# Editing a minibinder against the lectin domain of mouse Reg3γ

The chosen site on the C-type lectin domain of mouse regenerating islet-derived protein 3-gamma (Reg3γ) poses a mixed chemical problem. A helix and its neighboring loops display tyrosine, methionine, leucine and proline beside acidic side chains, so a binder has to cover nonpolar surface without leaving charged groups buried and unpaired.

Target sequence: YGSYCYALFSVSKNWYDADMACQKRPSGHLVSVLSGAEASFLSSMIKSSGNSGQYVWIGLHDPTLGYEPNRGGWEWSNADVMNYINWETNPSSSSGNHCGTLSRASGFLKWRENYCNLELPYVCK

Starting binder sequence: DQVAEFLRSFRRVRDAARRTGRPQTLEFEYRAAGRTDLYMFYYAIQWALRRLAALGVGITVRGRIYFASGEIRDFAADNPEDFLRDMRQFPLDQ

Predicted starting complex, target first:
């Protein structure tokens, strides 16, 4: 999609290991989602893979661990500007869930906070 | 915790740099419990240092990391960008 190559990996990793694995690709990171059109593309790609669990890692995380107020620490691991916002449920600063996924409950369209140590499939950009 | 302490130091340096326009030094120590913990801190450092780099003020960065293996590594650079580059070259999976 666009000028980027996307890859879904069904081997489960925690968020940090997944992003590090994506970084082995040229300029690679976990995927950023910058528009509704990109979200729809990712949803279709994940659905066509046939066997995703309840969540798939994307590049969304809060490296400040909730210490920045008003969700101000949330960013894309590739440093893309976060102008498109699509939370299924707004993240809580007290949840301990500082990484982001696409949820099956939303058809892999909307974002859900999750515990960063969960081992999940992931998408690289 | 150690990330909170690091972020307080970051904010102190950021605010001093904005207020004075003069060179600042950011120093930190971090005791990593393992590989995943170190990666978590690595992303926190990147977040903070990118923001310091955007200020256009000279920021010297010095850090000491205590790895779960028992290894101790010192990192130092005259600016945030060089610090991040040097840290990326070091294997973090200890």
């Amino acid at each position: 999609y666009g000028s980027y190559c996307y890859a879904l990996f069904s081997v489960s990793k925690n968020w940090y290991d997944a992003d590090m694995a994506c970084q082995k690709r040229p300029s690679g990171h976990l995927v950023s989602v910058l528009s509704g059109a990109e979200a729809s593309f990712l949803s279709s790609m994940i659905k066509s893979s046939g066997n995703s669990g309840q969540y798939v890692w994307i590049g969304l995380h809060d490296p400040t661990l909730g210490y920045e107020p008003n969700r101000g620490g949330w960013e894309w691991s590739n440093a893309d500007v976060m102008n498109y916002i699509n939370w299924e449920t707004n993240p809580s600063s007290s949840s301990g869930n500082h990484c982001g996924t696409l949820s099956r409950a939303s058809g892999f369209l909307k974002w859900r906070e999750n515990y960063c140590n969960l081992e999940l499939p992931y998408v690289c950009k | 915790d150690q990330v909170a302490e690091f972020l307080r130091s970051f904010r102190r340096v950021r605010d001093a740099a904005r207020r004075t326009g003069r060179p600042q030094t950011l120093e930190f120590e971090y005791r990593a419990a393992g590989r995943t913990d170190l990666y978590m801190f690595y992303y926190a450092i990147q977040w903070a240092l990118r923001r310091l780099a955007a200020l256009g003020v000279g920021i010297t960065v010095r850090g000491r990391i205590y790895f779960a293996s028992g290894e101790i590594r010192d990192f130092a650079a005259d600016n945030p960008e060089d610090f991040l580059r040097d840290m990326r070259q070091f294997p973090l999976d200890q």

All structures and effects on binding described here are computed from a model's assessment of the interface, and none is measured.

At the start, binder helix 1 lies against the target loop carrying Thr64, Leu65 and Tyr67. Binder helix 2 reaches from the target helix, around Tyr16 and Met20, to the target loop residue Glu75. Each step edits the binder, starting from the best design so far, and is compared with that design.

## Valine in place of Ala4, glutamine in place of Ala44

This pair ranks about the same as the starting design and is not kept. Valine, on helix 1, rests on target Tyr67 as alanine does. Glutamine, on helix 2, turns a marginal contact with target Pro63 into packing and a backbone hydrogen bond, while binder Arg50 loses its salt bridge to target Glu75. The gain and the loss may offset each other.

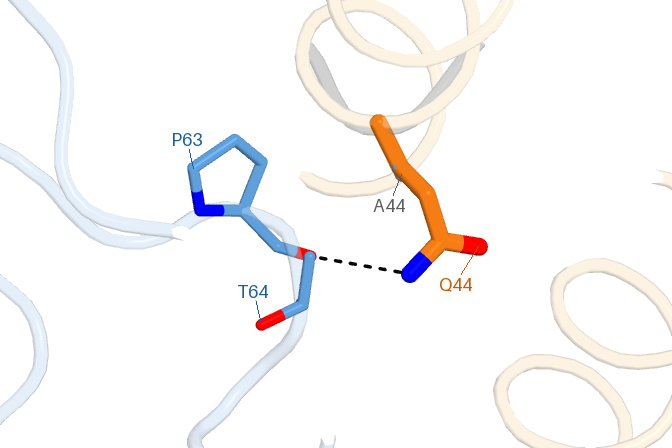
Glutamine in place of Ala44 near target Pro63 and Thr64, with the old side chain gray, the new one orange and target residues blue. Each close-up shows one of several predicted models, with close polar atoms joined by dashes; only those that persist from model to model count as bonds in the text.

## Leucine in place of Ala4, tyrosine in place of Leu7

The calculation favors these helix 1 edits, and both are carried forward. Leucine keeps the contact with target Tyr67. Tyrosine still covers target Thr64 and Tyr67, and also reaches Glu68 with a hydrogen bond. Elsewhere, binder Arg14 forms a salt bridge with Glu68, and binder Trp47 hydrogen-bonds to the backbone of target Gly73. A ring tipped with a hydroxyl plausibly suits this partly aromatic, partly acidic loop, although neither edit is tested alone.

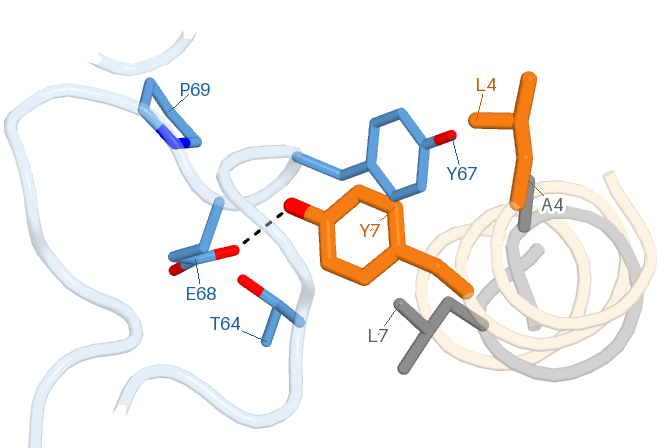
Tyrosine in place of Leu7 and leucine in place of Ala4, with target Thr64, Tyr67, Glu68 and Pro69.

## Phenylalanine in place of Arg14, leucine in place of Met40

Predicted affinity is essentially unchanged, so the pair is set aside. Phenylalanine makes no lasting target contact, but binder Arg11, also on helix 1, takes over the salt bridge to target Glu68, which may compensate. On helix 2, leucine retains methionine's contact with target Tyr16 but misses Leu65. Binder Tyr7 and Leu92 also lose their packing against target Thr64 and Met20, respectively.

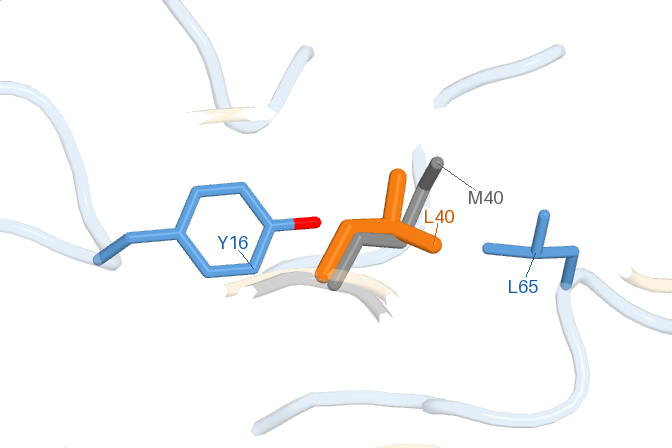
Leucine in place of Met40, with target Tyr16 and Leu65.

## Glutamine in place of Arg88

This helix 3 edit ranks level with the best design so far, and arginine stays. Neither side chain holds a steady contact with the target in this design, which is consistent with the neutral result.

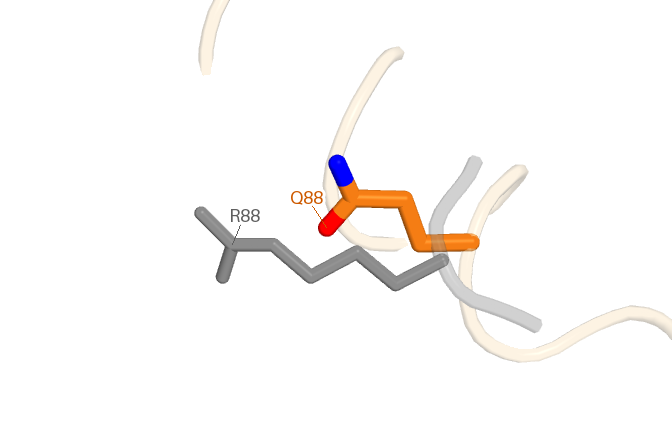
Glutamine in place of Arg88, with no target residue near enough to draw.

## Leucine in place of Pro91

The design ranks better, and leucine is retained. Proline has no stable target contact, and leucine only grazes target Met20. Binder Arg88 gains a hydrogen bond to target Gln23, while binder Arg14 and Tyr43 lose their contacts with target Glu68 and Met20, respectively. These exchanges do not clearly explain the gain. Because proline lacks a backbone amide hydrogen, replacing it may let helix 3 settle more regularly beside the target.

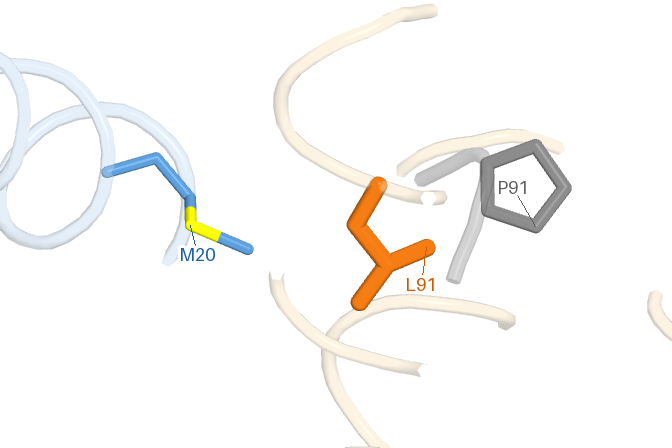
Leucine in place of Pro91, with target Met20.

## Tyrosine in place of Arg50

Predicted affinity is lower, and the edit is dropped. Arginine, on helix 2, pairs with target Glu75, whereas tyrosine lies against target Ala79. A flexible, positive side chain probably suits this acidic loop better than a neutral ring. The lost salt bridge may not be the whole reason, since it also disappears in the first step without a net penalty.

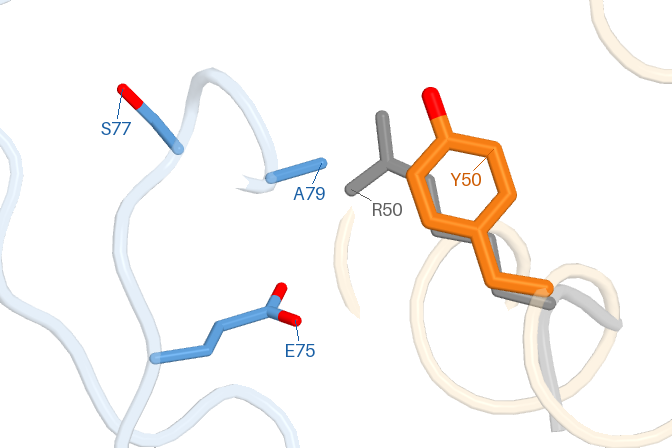
Tyrosine in place of Arg50, with target Glu75, Ser77 and Ala79.

## Arginine in place of Tyr7

The calculation shows no clear preference, so tyrosine remains. Arginine keeps the packing on target Tyr67 and meets Glu68 with a salt bridge, but gives up Thr64. Binder Trp47 also loses its contacts with target Gly73. Charge pairing appears to make up for the reduced packing, which suggests two workable ways to engage this loop.

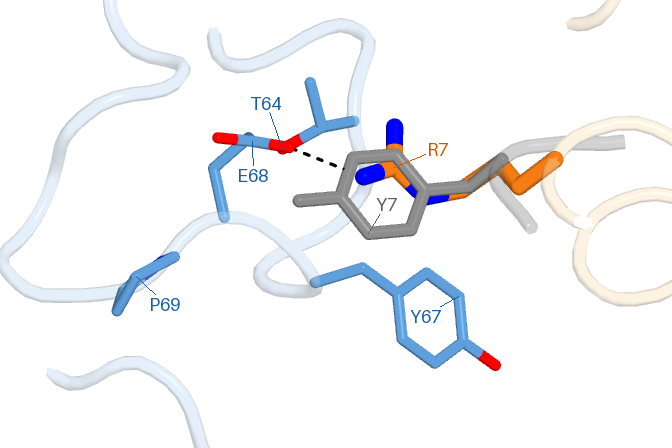
Arginine in place of Tyr7, with target Thr64, Tyr67, Glu68 and Pro69.

## Asparagine in place of Arg35

This step ranks about the same and is not adopted. Arginine, on helix 2, forms a salt bridge with target Asp17, while the shorter asparagine finds no steady partner. Binder Thr36 hydrogen-bonds to Asp17 instead, possibly cushioning the loss. Farther along the helix, Trp47 loses its hydrogen bond to target Gly73, and Arg50 its salt bridge to target Glu75.

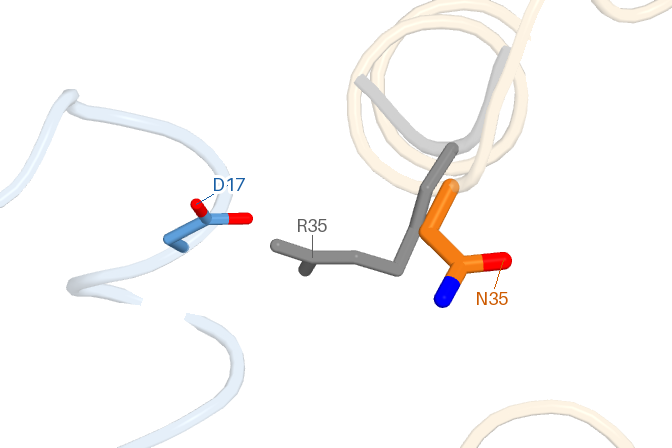
Asparagine in place of Arg35, with target Asp17.

## Valine in place of Arg35

Predicted affinity again holds steady, and arginine is kept. Valine makes no persistent target contact, and the same bonds from binder Trp47 and Arg50 lapse. Target Asp17 now receives a hydrogen bond from binder Thr36 and packing from binder Tyr39. With both a polar and a nonpolar replacement tolerated, the salt bridge from position 35 seems dispensable.

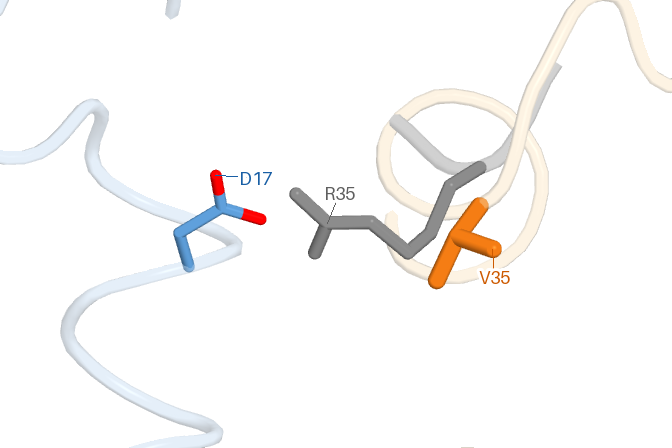
Valine in place of Arg35, with target Asp17.

## Glycine in place of Trp47

The design ranks far worse and is discarded. From helix 2, tryptophan spreads across target Pro63, Thr64, Glu68, Gly73 and Glu75 and hydrogen-bonds to the Gly73 backbone. With glycine, the binder cannot be placed on the target with confidence, so no new contacts can be described. The broad indole ring probably anchors the interface, and glycine may also destabilize the helix.

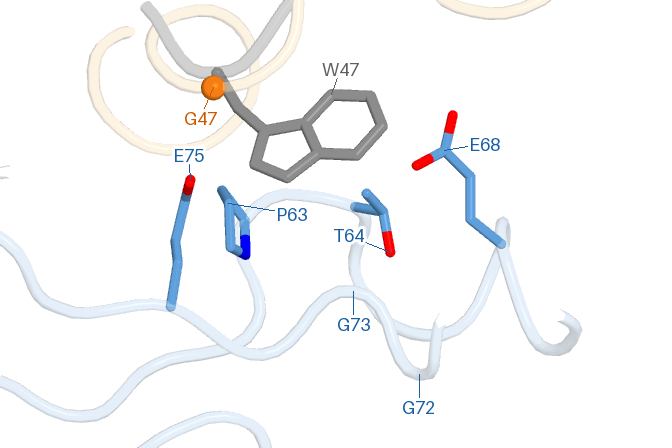
Glycine in place of Trp47, with target Pro63, Thr64, Glu68, Gly72, Gly73 and Glu75.

## Serine in place of Asp1

This edit at the amino terminus is favored by the calculation and joins the best design so far. Aspartate packs against and hydrogen-bonds to target Tyr67, which serine only brushes. Binder Val3 also loses contact with Tyr67, while binder Arg50 gains packing on target Ala79. The local contacts do not account for the improvement. Removing a negative charge near an acidic surface is one possible cause.

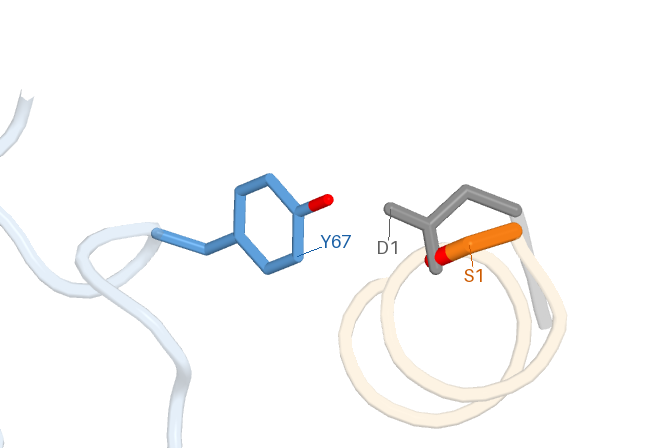
Serine in place of Asp1, with target Tyr67.

## Valine in place of Thr36

The ranking hardly moves, and threonine stays. These similarly shaped side chains both rest on target Tyr16 from helix 2, which suggests that the threonine hydroxyl adds little in this design.

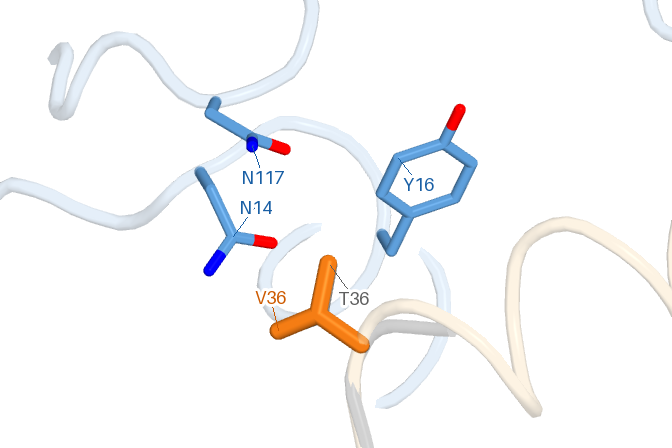
Valine in place of Thr36, with target Asn14, Tyr16 and Asn117.

## Histidine in place of Arg88

The calculation disfavors histidine, and it is not carried forward. In the best design so far, arginine hydrogen-bonds to both the side chain and the backbone of target Gln23, whereas histidine keeps only the side-chain bond. Binder Leu92 also leaves target Met20, and binder Arg50 leaves target Glu75 and Ala79, although binder Val3 and Tyr43 regain some packing. The penalty may reflect these wider shifts more than the missing backbone bond.

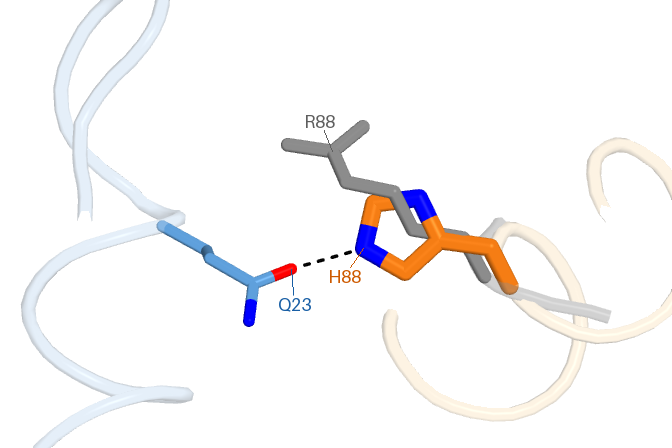
Histidine in place of Arg88, with target Gln23.

## Phenylalanine in place of Arg51

This helix 2 edit ranks worse, so arginine is retained. Its salt bridge to target Glu75 gives way to a ring with no steady target contact. Binder Trp47 also separates from target Gly73, and binder Tyr7 loses its packing on target Glu68. As at position 50, an aromatic side chain appears to be a poor substitute for positive charge beside this glutamate.

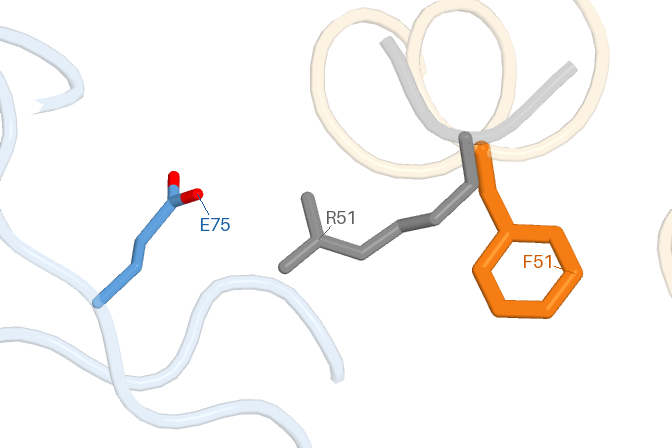
Phenylalanine in place of Arg51, with target Glu75.

## Threonine in place of Ser9, tyrosine in place of Phe10, glutamine in place of Arg88

Predicted affinity is higher, and all three edits are kept. Helix 1 positions 9 and 10 have no steady target contact before or after. Glutamine keeps the hydrogen bond to the side chain of target Gln23 but loses the one to its backbone, so direct contacts do not explain the gain. Glutamine alone is neutral in an earlier design, and no single edit can be credited here.

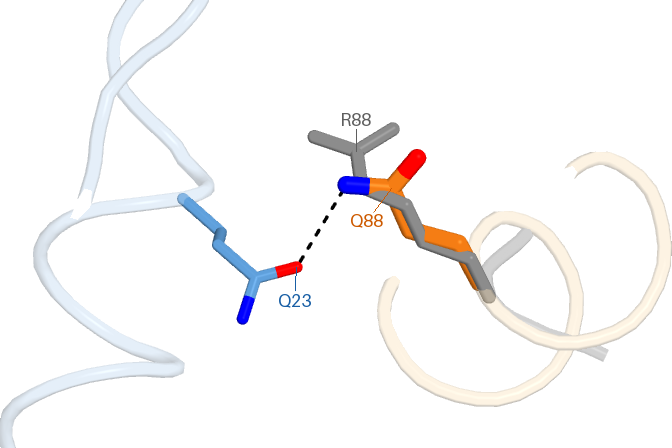
Glutamine in place of Arg88, with target Gln23.

## Leucine in place of Tyr39

Leucine ranks better and is adopted. Both side chains lie against target Tyr16 and Met20 from helix 2, so the partners are unchanged. Leucine may fit this nonpolar patch more closely, or its strong helical preference may steady the binder.

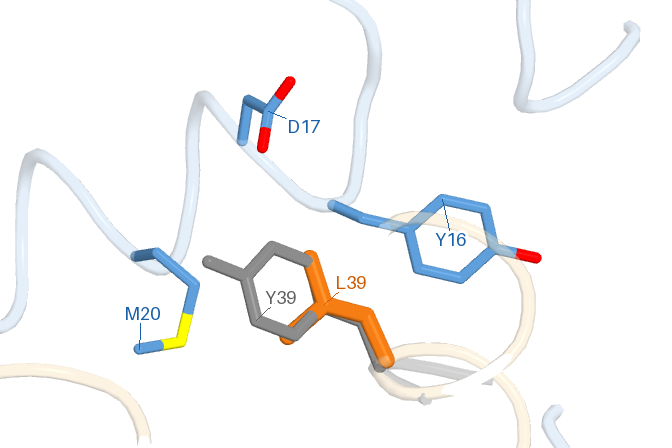
Leucine in place of Tyr39, with target Tyr16, Asp17 and Met20.

## The resulting design

The last step yields the best design overall, which ranks far better than the start and has a confidently predicted interface. Its new residues are Ser1, Leu4, Tyr7, Thr9, Tyr10, Leu39, Gln88 and Leu91.

Final binder sequence: SQVLEFYRTYRRVRDAARRTGRPQTLEFEYRAAGRTDLLMFYYAIQWALRRLAALGVGITVRGRIYFASGEIRDFAADNPEDFLRDMQQFLLDQ

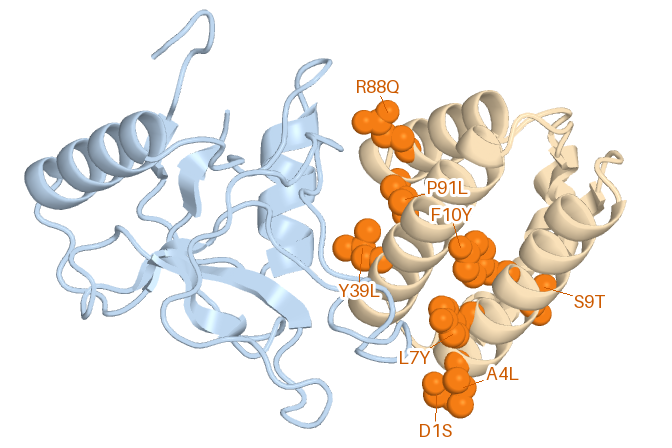
The final complex, with the target pale blue, the binder pale orange and side chains that differ from the start as orange spheres.

## What the predictions favor at this site

The predictions favor an interface centered on binder helix 2, with tryptophan at position 47 spanning the target loops and arginines at 50 and 51 facing target Glu75. Leucine is preferred to tyrosine at 39, over target Tyr16 and Met20, and binder Thr36 and Met40 add packing on Tyr16. Binder Tyr43 hydrogen-bonds to target Asp19 and Gln23, although no edit tests its importance.

On helix 1, leucine at 4 and tyrosine at 7 are favored together, covering target Tyr67 and giving Glu68 a polar partner. Arginine serves about as well at 7. Serine is preferred to aspartate at the amino terminus, and leucine to proline at 91. Position 88 accepts arginine or glutamine opposite target Gln23, and position 35 tolerates the loss of its charge.

The edits to avoid, according to the calculation, are glycine at 47, aromatic replacements for the arginines at 50 and 51, and histidine at 88.